# Tuning a minibinder against the flagellar chaperone FliS

The surface this binder covers is mostly helical, with leucines, isoleucines and aromatic side chains bordered by charged residues. It belongs to FliS, a flagellar secretion chaperone from Gammaproteobacteria, and the binder is a 63-residue miniprotein with three helices. All structures and binding outcomes here are computed rather than measured.

Target sequence: MNGLQAYQRVNTQTSITDADPHKLIQLLYNGALERINMAKARMQANDIEGKGRLITKAIEIIGGLRSFLDFEKGGDLAERLESLYDYMERTLFEANVKNDPEKLDEVANLLRSVKEGWDGIRDEATQQPNQSAG

Starting binder: MSASVRALLHLLDPDADPSSYDELIRLYYEIFRSPERRFEREARETGRSVEDVQRDFLERLLG

Predicted complex (target, then binder):
């Protein structure tokens, strides 16, 4: 009993206090996805105010992801990622205005795909130092 | 390479030759190191710890 509580406390402290850029981005992806899923449930329950609050927060979180992009180092890749984030934000805004759950699904699917790739990218970048110099 | 990473790279750059994927992976991972530099700079300028700056940012955004 008490071991589970201690474990949860350590996990929370570790995830918040680590200055790990990869983990930070994972937290933002998860946070946005959670809010989109909750907004869909509120939309289905005709809770327009709750739905709007959650969609607005999801847009803010994606804006945070967008603000972290390094265009000097990332070049084209950073620009493509920014365009994807911009599309997500615009589509969420439209989903809110039109009360459209299919647009919420569309953004959630895109975010899930990006998040799954991000979850795997650390191992690919750090454990396999491929010698494909070209 | 996992299928999810391959799908992500294709989504971001559908014209990229698979032979460049290792470089794209490293570049993509490095794009997100800018939060660390941003928080370190703010910590220096305000006299706060990096952890406090990061915590405040995450609380504002996720909390």
């Amino acid at each position: 009993m008490n071991g589970l509580q201690a474990y949860q406390r350590v996990n929370t402290q570790t995830s918040i206090t680590d200055a790990d850029p990869h983990k930070l981005i994972q937290l933002l992806y998860n946070g946005a996805l959670e809010r989109i899923n909750m907004a869909k449930a509120r939309m289905q329950a005709n809770d327009i105010e709750g739905k709007g609050r959650l969609i607005t927060k999801a847009i803010e979180i994606i804006g945070g992801l967008r603000s972290f992009l390094d265009f000097e180092k990332g070049g084209d890749l950073a620009e493509r990622l920014e365009s994807l984030y911009d599309y997500m934000e615009r589509t969420l805004f439209e989903a809110n205005v039109k009360n459209d759950p299919e647009k919420l699904d569309e953004v959630a699917n895109l975010l899930r795909s990006v998040k799954e790739g991000w979850d795997g990218i650390r191992d690919e970048a750090t454990q396999q130092p491929n010698q494909s110099a070209g | 390479m996992s299928a999810s990473v391959r799908a992500l790279l294709h989504l971001l750059d559908p014209d990229a030759d698979p032979s460049s994927y290792d470089e794209l992976i490293r570049l993509y991972y490095e794009i997100f190191r800018s939060p660390e530099r941003r928080f370190e700079r703010e910590a220096r300028e305000t006299g706060r710890s990096v952890e406090d700056v990061q915590r405040d940012f995450l609380e504002r955004l996720l909390g």

At the start, binder helix 1 lies against target Leu77, Leu81 and the stretch from Val114 to Glu124. Helix 2 covers target Phe68, Leu69, Trp118 and Ile121, while helix 3 reaches target Leu24, Leu27, Leu28 and Ile61. Each trial changes the best binder so far, called the working design, and is compared with it.

## Trial 1: Leu8Lys + Arg37Phe

Leu8Lys + Arg37Phe makes predicted binding weaker. Binder Leu8 in helix 1 rests on target Val114 and Gly117, while Arg37 in helix 2 sits near the similarly charged target Lys73. The variant cannot be placed reliably, so its contacts are unknown. Putting a charge into a nonpolar contact at position 8 is a plausible cause, though the two changes are not separated. Neither is kept.

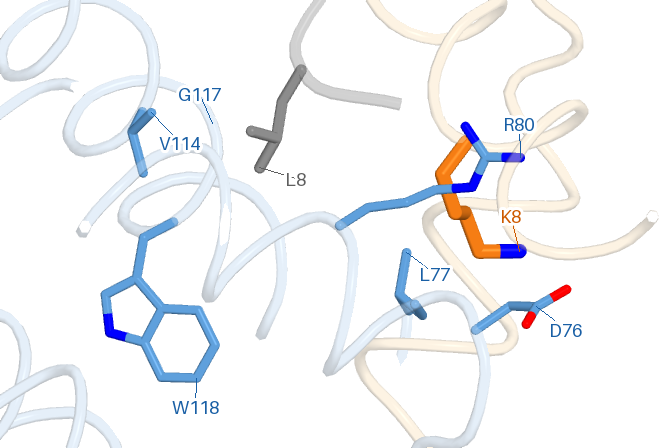
Leu8Lys overlaid on the earlier pose, with the old side chain gray, the new one orange, and target residues including Val114, Gly117 and Trp118 blue. Here and below, any dashes link polar atoms that lie close in one sampled model; the description keeps to bonds found in a majority of the models.

## Trial 2: Arg37Leu + Arg60Tyr

Once Arg37Leu + Arg60Tyr is introduced, the modelled interaction stays about the same. Leu37 removes the positive charge near target Lys73 but finds no lasting partner. In helix 3, Tyr60 keeps the backbone hydrogen bond that Arg60 makes to target Lys57, which may explain why this side chain can be swapped. Binder Glu36 gains contact with target Pro21, to no net benefit, and the working design stands.

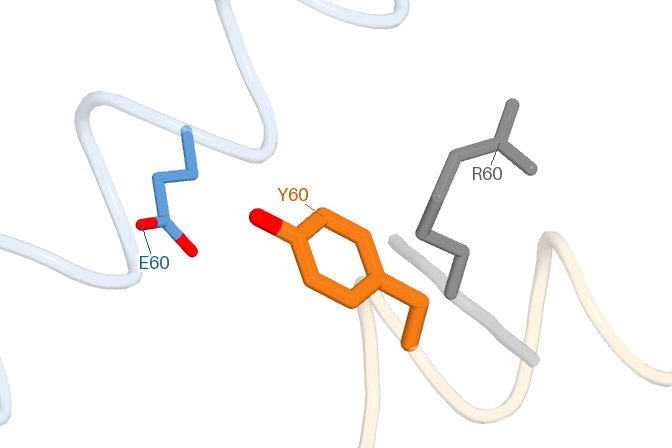
Arg60Tyr with target Glu60.

## Trial 3: Arg37Tyr + Arg55Ser

The binder is changed by Arg37Tyr + Arg55Ser, and the prediction is essentially no net effect. Tyr37 only brushes target Lys73, and Ser55 in helix 3 gives up the arginine's faint contact with target Ile16 and Thr17. Binder Glu36 again meets target Pro21. With another replacement of Arg37 bringing no gain, its repulsion seems to cost little. The pair is not carried forward.

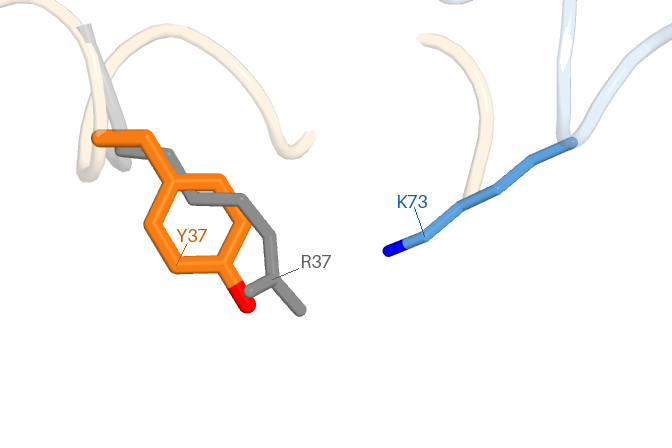
Arg37Tyr with target Lys73.

## Trial 4: Leu11Glu + Leu24Ile

Leu11Glu + Leu24Ile makes computed binding weaker. Binder Leu11 in helix 1 grazes target Leu84 and Val114, and binder Leu24 in helix 2 grazes target Leu77. No dependable arrangement emerges for the variant. A carboxylate is probably a poor neighbor for nonpolar residues, although the branching of isoleucine could also disturb helix 2. Both changes are dropped.

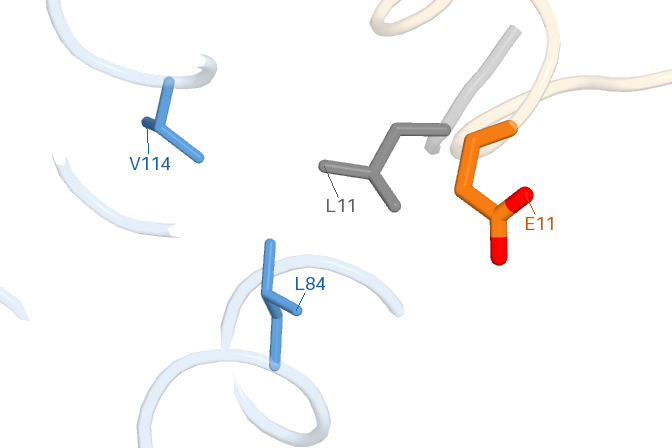
Leu11Glu with target Leu84 and Val114.

## Trial 5: Leu12Gly + Arg60Lys

With Leu12Gly + Arg60Lys in place, the predicted interaction weakens. Binder Leu12 in helix 1 nestles against target Leu77 and Leu81 and makes a backbone hydrogen bond to target Arg80. The variant's placement is uncertain. Glycine is the likelier cause, since it removes the side chain and loosens helices, whereas lysine preserves the charge of Arg60 and could retain its backbone bond. The working design stays.

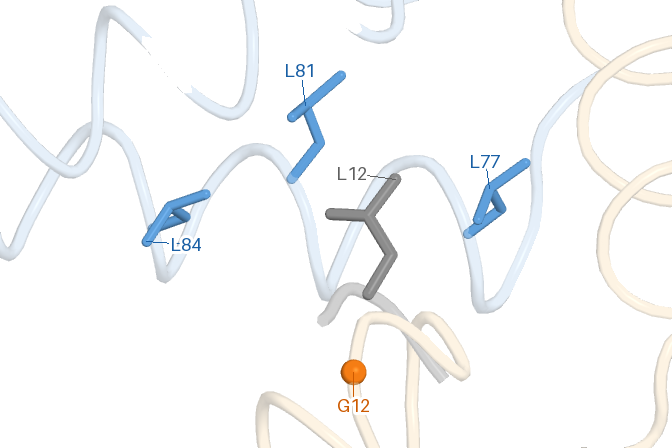
Leu12Gly overlaid on the earlier pose, with target Leu77, Leu81 and Leu84.

## Trial 6: Asp22Thr

The change is Asp22Thr, and what follows for modelled binding is no appreciable difference. Neither residue at this helix 2 position holds a steady contact with the target, which fits the result. Asp22 stays.

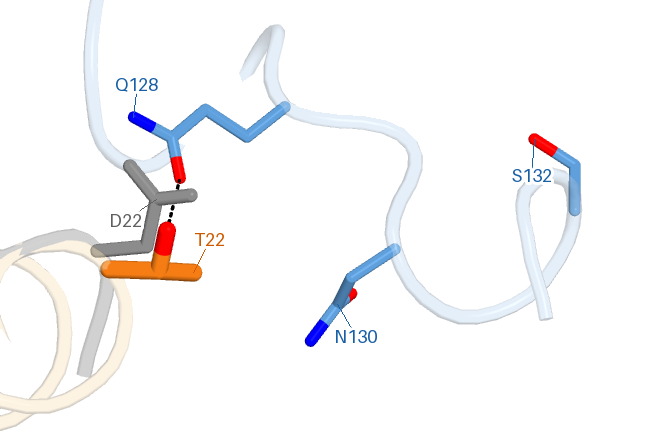
Asp22Thr with target Gln128, Asn130 and Ser132.

## Trial 7: Leu11Gln

Leu11Gln makes predicted binding weaker. The leucine's light contact with target Leu84 and Val114 gives way to a complex that cannot be modelled with confidence. This change is isolated and uncharged, so alongside Leu11Glu it suggests that the position needs nonpolar character, whether for the interface or for the binder's own fold. Leu11 is retained.

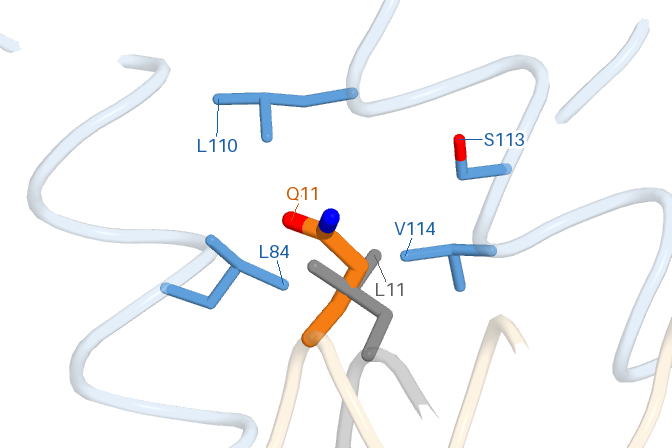
Leu11Gln with target Leu84, Leu110, Ser113 and Val114.

## Trial 8: Gln54Arg

Once Gln54Arg is introduced, the computed interaction strengthens. Binder Gln54 in helix 3 hydrogen-bonds to the backbone of target Ile16, while Arg54 merely skims target Ala19. These contacts do not explain the gain. Arg54 enters the working design.

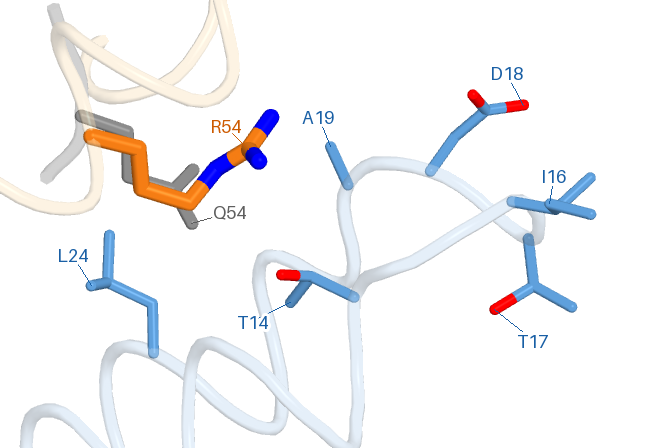
Gln54Arg with target residues including Ile16, Asp18, Ala19 and Leu24.

## Trial 9: Phe32Leu + Val50Pro

The binder is changed by Phe32Leu + Val50Pro, and a large predicted enhancement follows. Binder Phe32 in helix 2 sits among target Ile25, Phe68, Leu69, Leu81, Tyr85 and Trp118. The smaller Leu32 lies against target Pro21 and His22 instead, and the binder shifts. Position 50 in helix 3 has no steady target contact before or after.

In the new pose, binder Tyr21 hydrogen-bonds to target Glu124, and binder Glu23 and Leu24 settle on target Leu77. Binder Met1 and Ile25 lose their packing against target Glu124, and binder Leu12 leaves target Leu77. Removing the ring may let helix 2 seat better, but proline could also reshape the binder, so neither change gets sole credit. Both are carried forward.

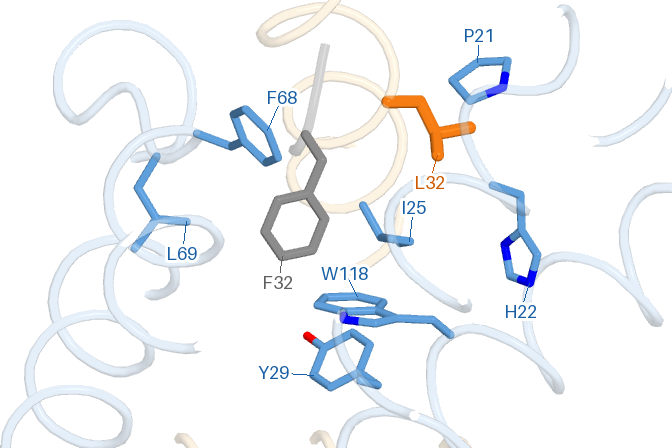
Phe32Leu with target residues including Pro21, His22, Phe68 and Trp118.

## Trial 10: Leu32Glu + Arg54Gln

Leu32Glu + Arg54Gln makes modelled binding weaker. Glu32 still touches target Pro21 but loses His22, and binder Tyr28 also stops packing against that histidine. Position 54 contacts target Leu24 as either residue. A charge at 32 may suit the patch poorly, and undoing the earlier gain at 54 could contribute. Neither change is kept.

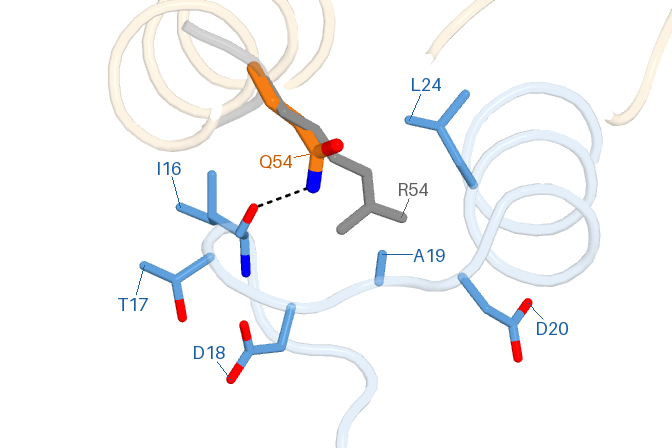
Arg54Gln with target Ile16 through Asp20 and Leu24.

## Trial 11: Leu9Ile + Leu61Phe

Once Leu9Ile + Leu61Phe is introduced, the predicted interaction weakens sharply. In helix 1, Ile9 loses the leucine's marginal contact with target Leu77. In helix 3, Leu61 rests on target Glu60, and Phe61 extends that to Ile61 and Gly64. Binder Phe57 gains target Leu28, but binder Leu62 loses target Ile61 and binder Leu24 loses target Ile121. The ring may gain its contacts at the expense of better ones, though Ile9 could share the blame. The pair is discarded.

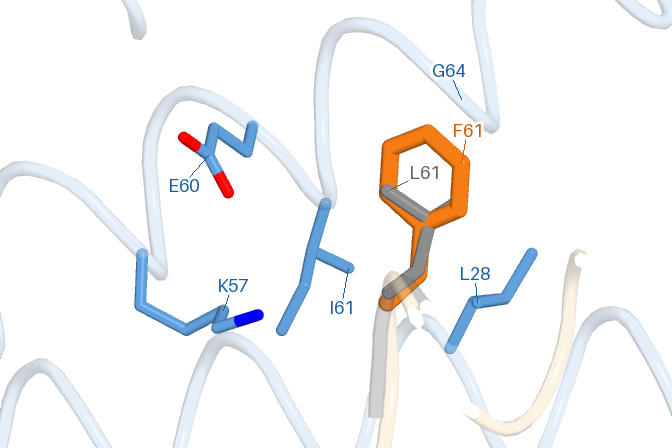
Leu61Phe with target residues including Glu60, Ile61 and Gly64.

## Trial 12: Leu27Val + Arg54Tyr

The binder takes on Leu27Val + Arg54Tyr, and severe impairment is predicted. Binder Leu27 in helix 2 covers target Leu77 and Ala78, and Arg54 leans on target Leu24. The variant has no trustworthy placement. Valine is shorter and less suited to helices, and tyrosine replaces a flexible cation with a rigid ring, so either could spoil the fit. The working design is unchanged.

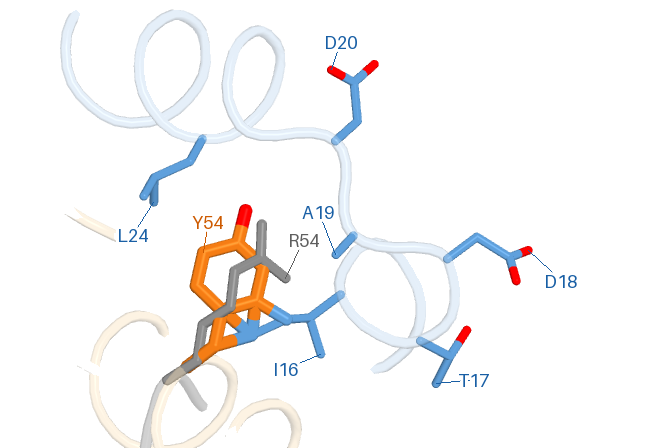
Arg54Tyr with target Ile16 through Asp20 and Leu24.

## Trial 13: Leu24Pro

Leu24Pro makes computed binding much weaker. Binder Leu24 bridges target Leu77 and Ile121, and with proline there the bound arrangement becomes uncertain. Proline lacks both leucine's reach and a backbone hydrogen-bond donor, so it probably removes the bridge and distorts helix 2. The leucine stays.

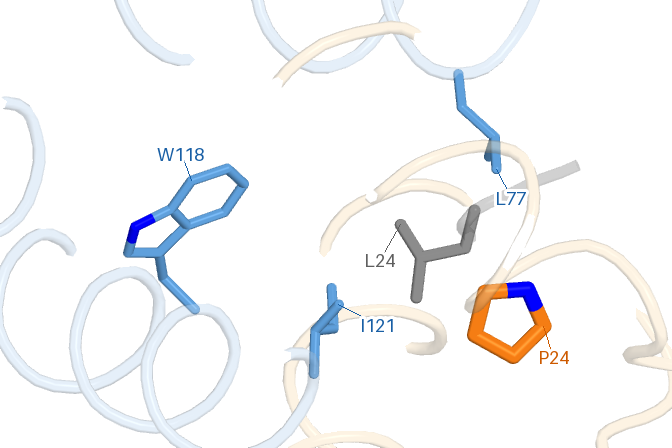
Leu24Pro with target Leu77, Trp118 and Ile121.

## Trial 14: Ile25Val + Arg54Ala

With Ile25Val + Arg54Ala introduced, the modelled interaction weakens greatly. Binder Ile25 in helix 2 contacts target Ile121, and Val25 adds Glu124 and Ala125. Ala54 meets target Ile16 instead of Leu24. Meanwhile, binder Tyr28 loses both its hydrogen bond and its packing with target His22. That loss may outweigh the new contacts, but it cannot be assigned to either change alone. Both are dropped.

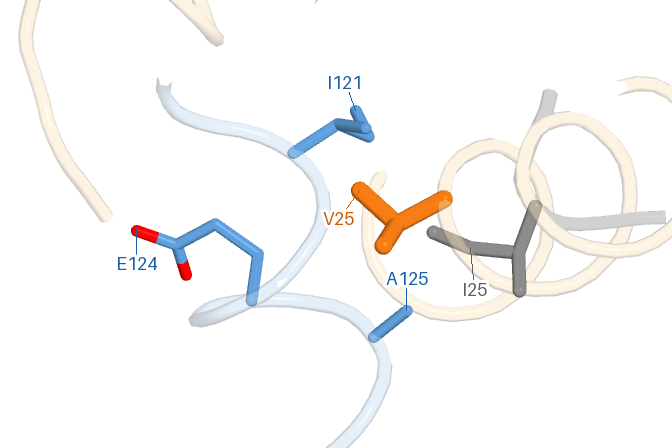
Ile25Val with target Ile121, Glu124 and Ala125.

## Trial 15: Leu61Tyr

The binder is changed by Leu61Tyr, and what follows is a large loss of predicted binding. Tyr61 keeps target Glu60 and adds Gly64, while binder Met1 and Phe57 gain target Glu124 and Leu28, respectively. However, binder Tyr21 loses its hydrogen bond to target Glu124, and binder Tyr28 comes away from target His22. As with phenylalanine, a ring here appears to disturb helix 2 from a distance. Leu61 is retained.

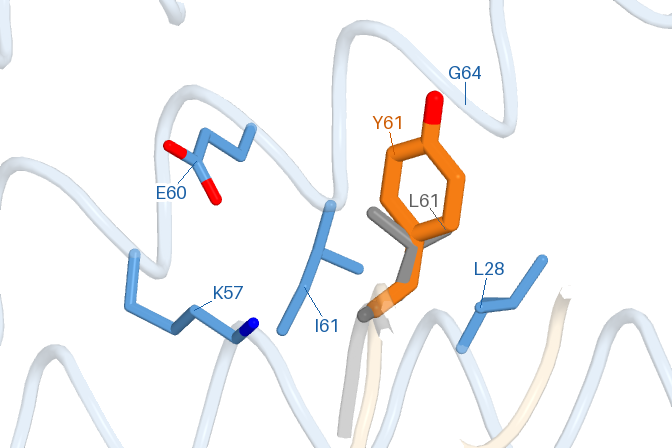
Leu61Tyr with target Leu28, Lys57, Glu60, Ile61 and Gly64.

## Trial 16: Val5Ala + Pro35Ile

Val5Ala + Pro35Ile makes predicted binding stronger. In helix 1, Val5 touches target Gly120, Ile121 and Glu124, whereas Ala5 keeps only Ile121. In helix 2, Pro35 touches target Phe68, and Ile35 reaches Pro21 and Leu24 as well. Binder Met1 gains a backbone hydrogen bond to target Glu124, and binder Glu36 and Leu58 meet target Pro21 and Leu27, respectively, while binder Ser34 loses its packing against target Phe68.

Isoleucine plausibly fills the nonpolar patch better and restores a backbone donor, and alanine may let helix 1 settle closer. Their contributions are not separated, and both are kept.

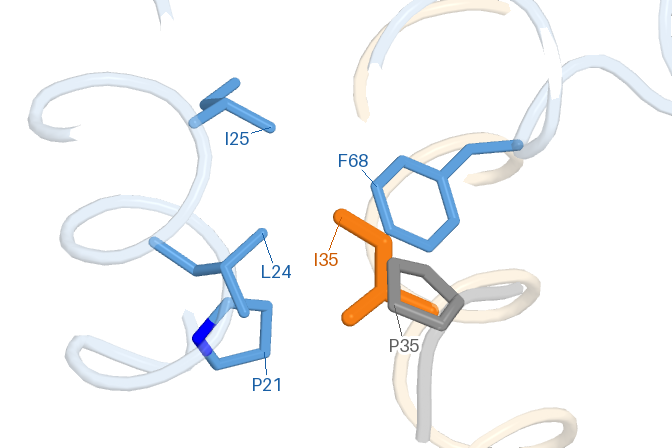
Pro35Ile with target Pro21, Leu24, Ile25 and Phe68.

## The resulting design

The best design overall carries Val5Ala + Phe32Leu + Pro35Ile + Val50Pro + Gln54Arg. It is predicted to bind far better than the start, with a confidently modelled interface.

Final binder: MSASARALLHLLDPDADPSSYDELIRLYYEILRSIERRFEREARETGRSPEDVRRDFLERLLG

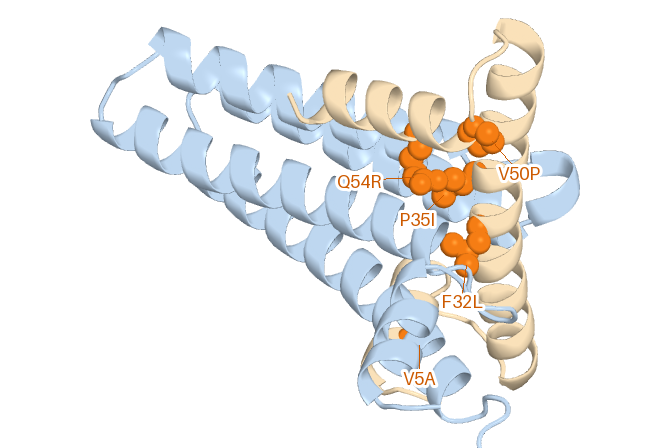
The whole final complex, with the target pale blue, the binder pale orange, and side chains that differ from the start as orange spheres.

## What FliS wants from a binder

The predictions favor a broad nonpolar face. Binder Leu8, Leu11 and Leu12 cover the area around target Leu81, Leu84 and Val114. Binder Leu24, Leu27, Tyr28 and Ile31 gather around target Trp118, and binder Phe57, Leu58 and Leu62 cover target Leu24, Leu27 and Leu28. Polar contacts complete the fit, with binder Asp13, Tyr21, Tyr28 and Arg38 pairing with target Arg80, Glu124, His22 and Ser67, respectively.

Near target Pro21, the favored side chains are aliphatic: binder Leu32, which arrives together with Pro50, and Ile35, which arrives with Ala5. Arginine is preferred at binder position 54, for reasons the contacts leave unclear.

On the binder, the predictions argue against polar residues at 11, proline at 24 and aromatic rings at 61. Paired changes also caution, less directly, against charge at 8 or 32, glycine at 12 and valine at 25 or 27. Above all, they favor keeping helix 2 seated across target His22, Leu77 and Ile121, even over added contacts elsewhere.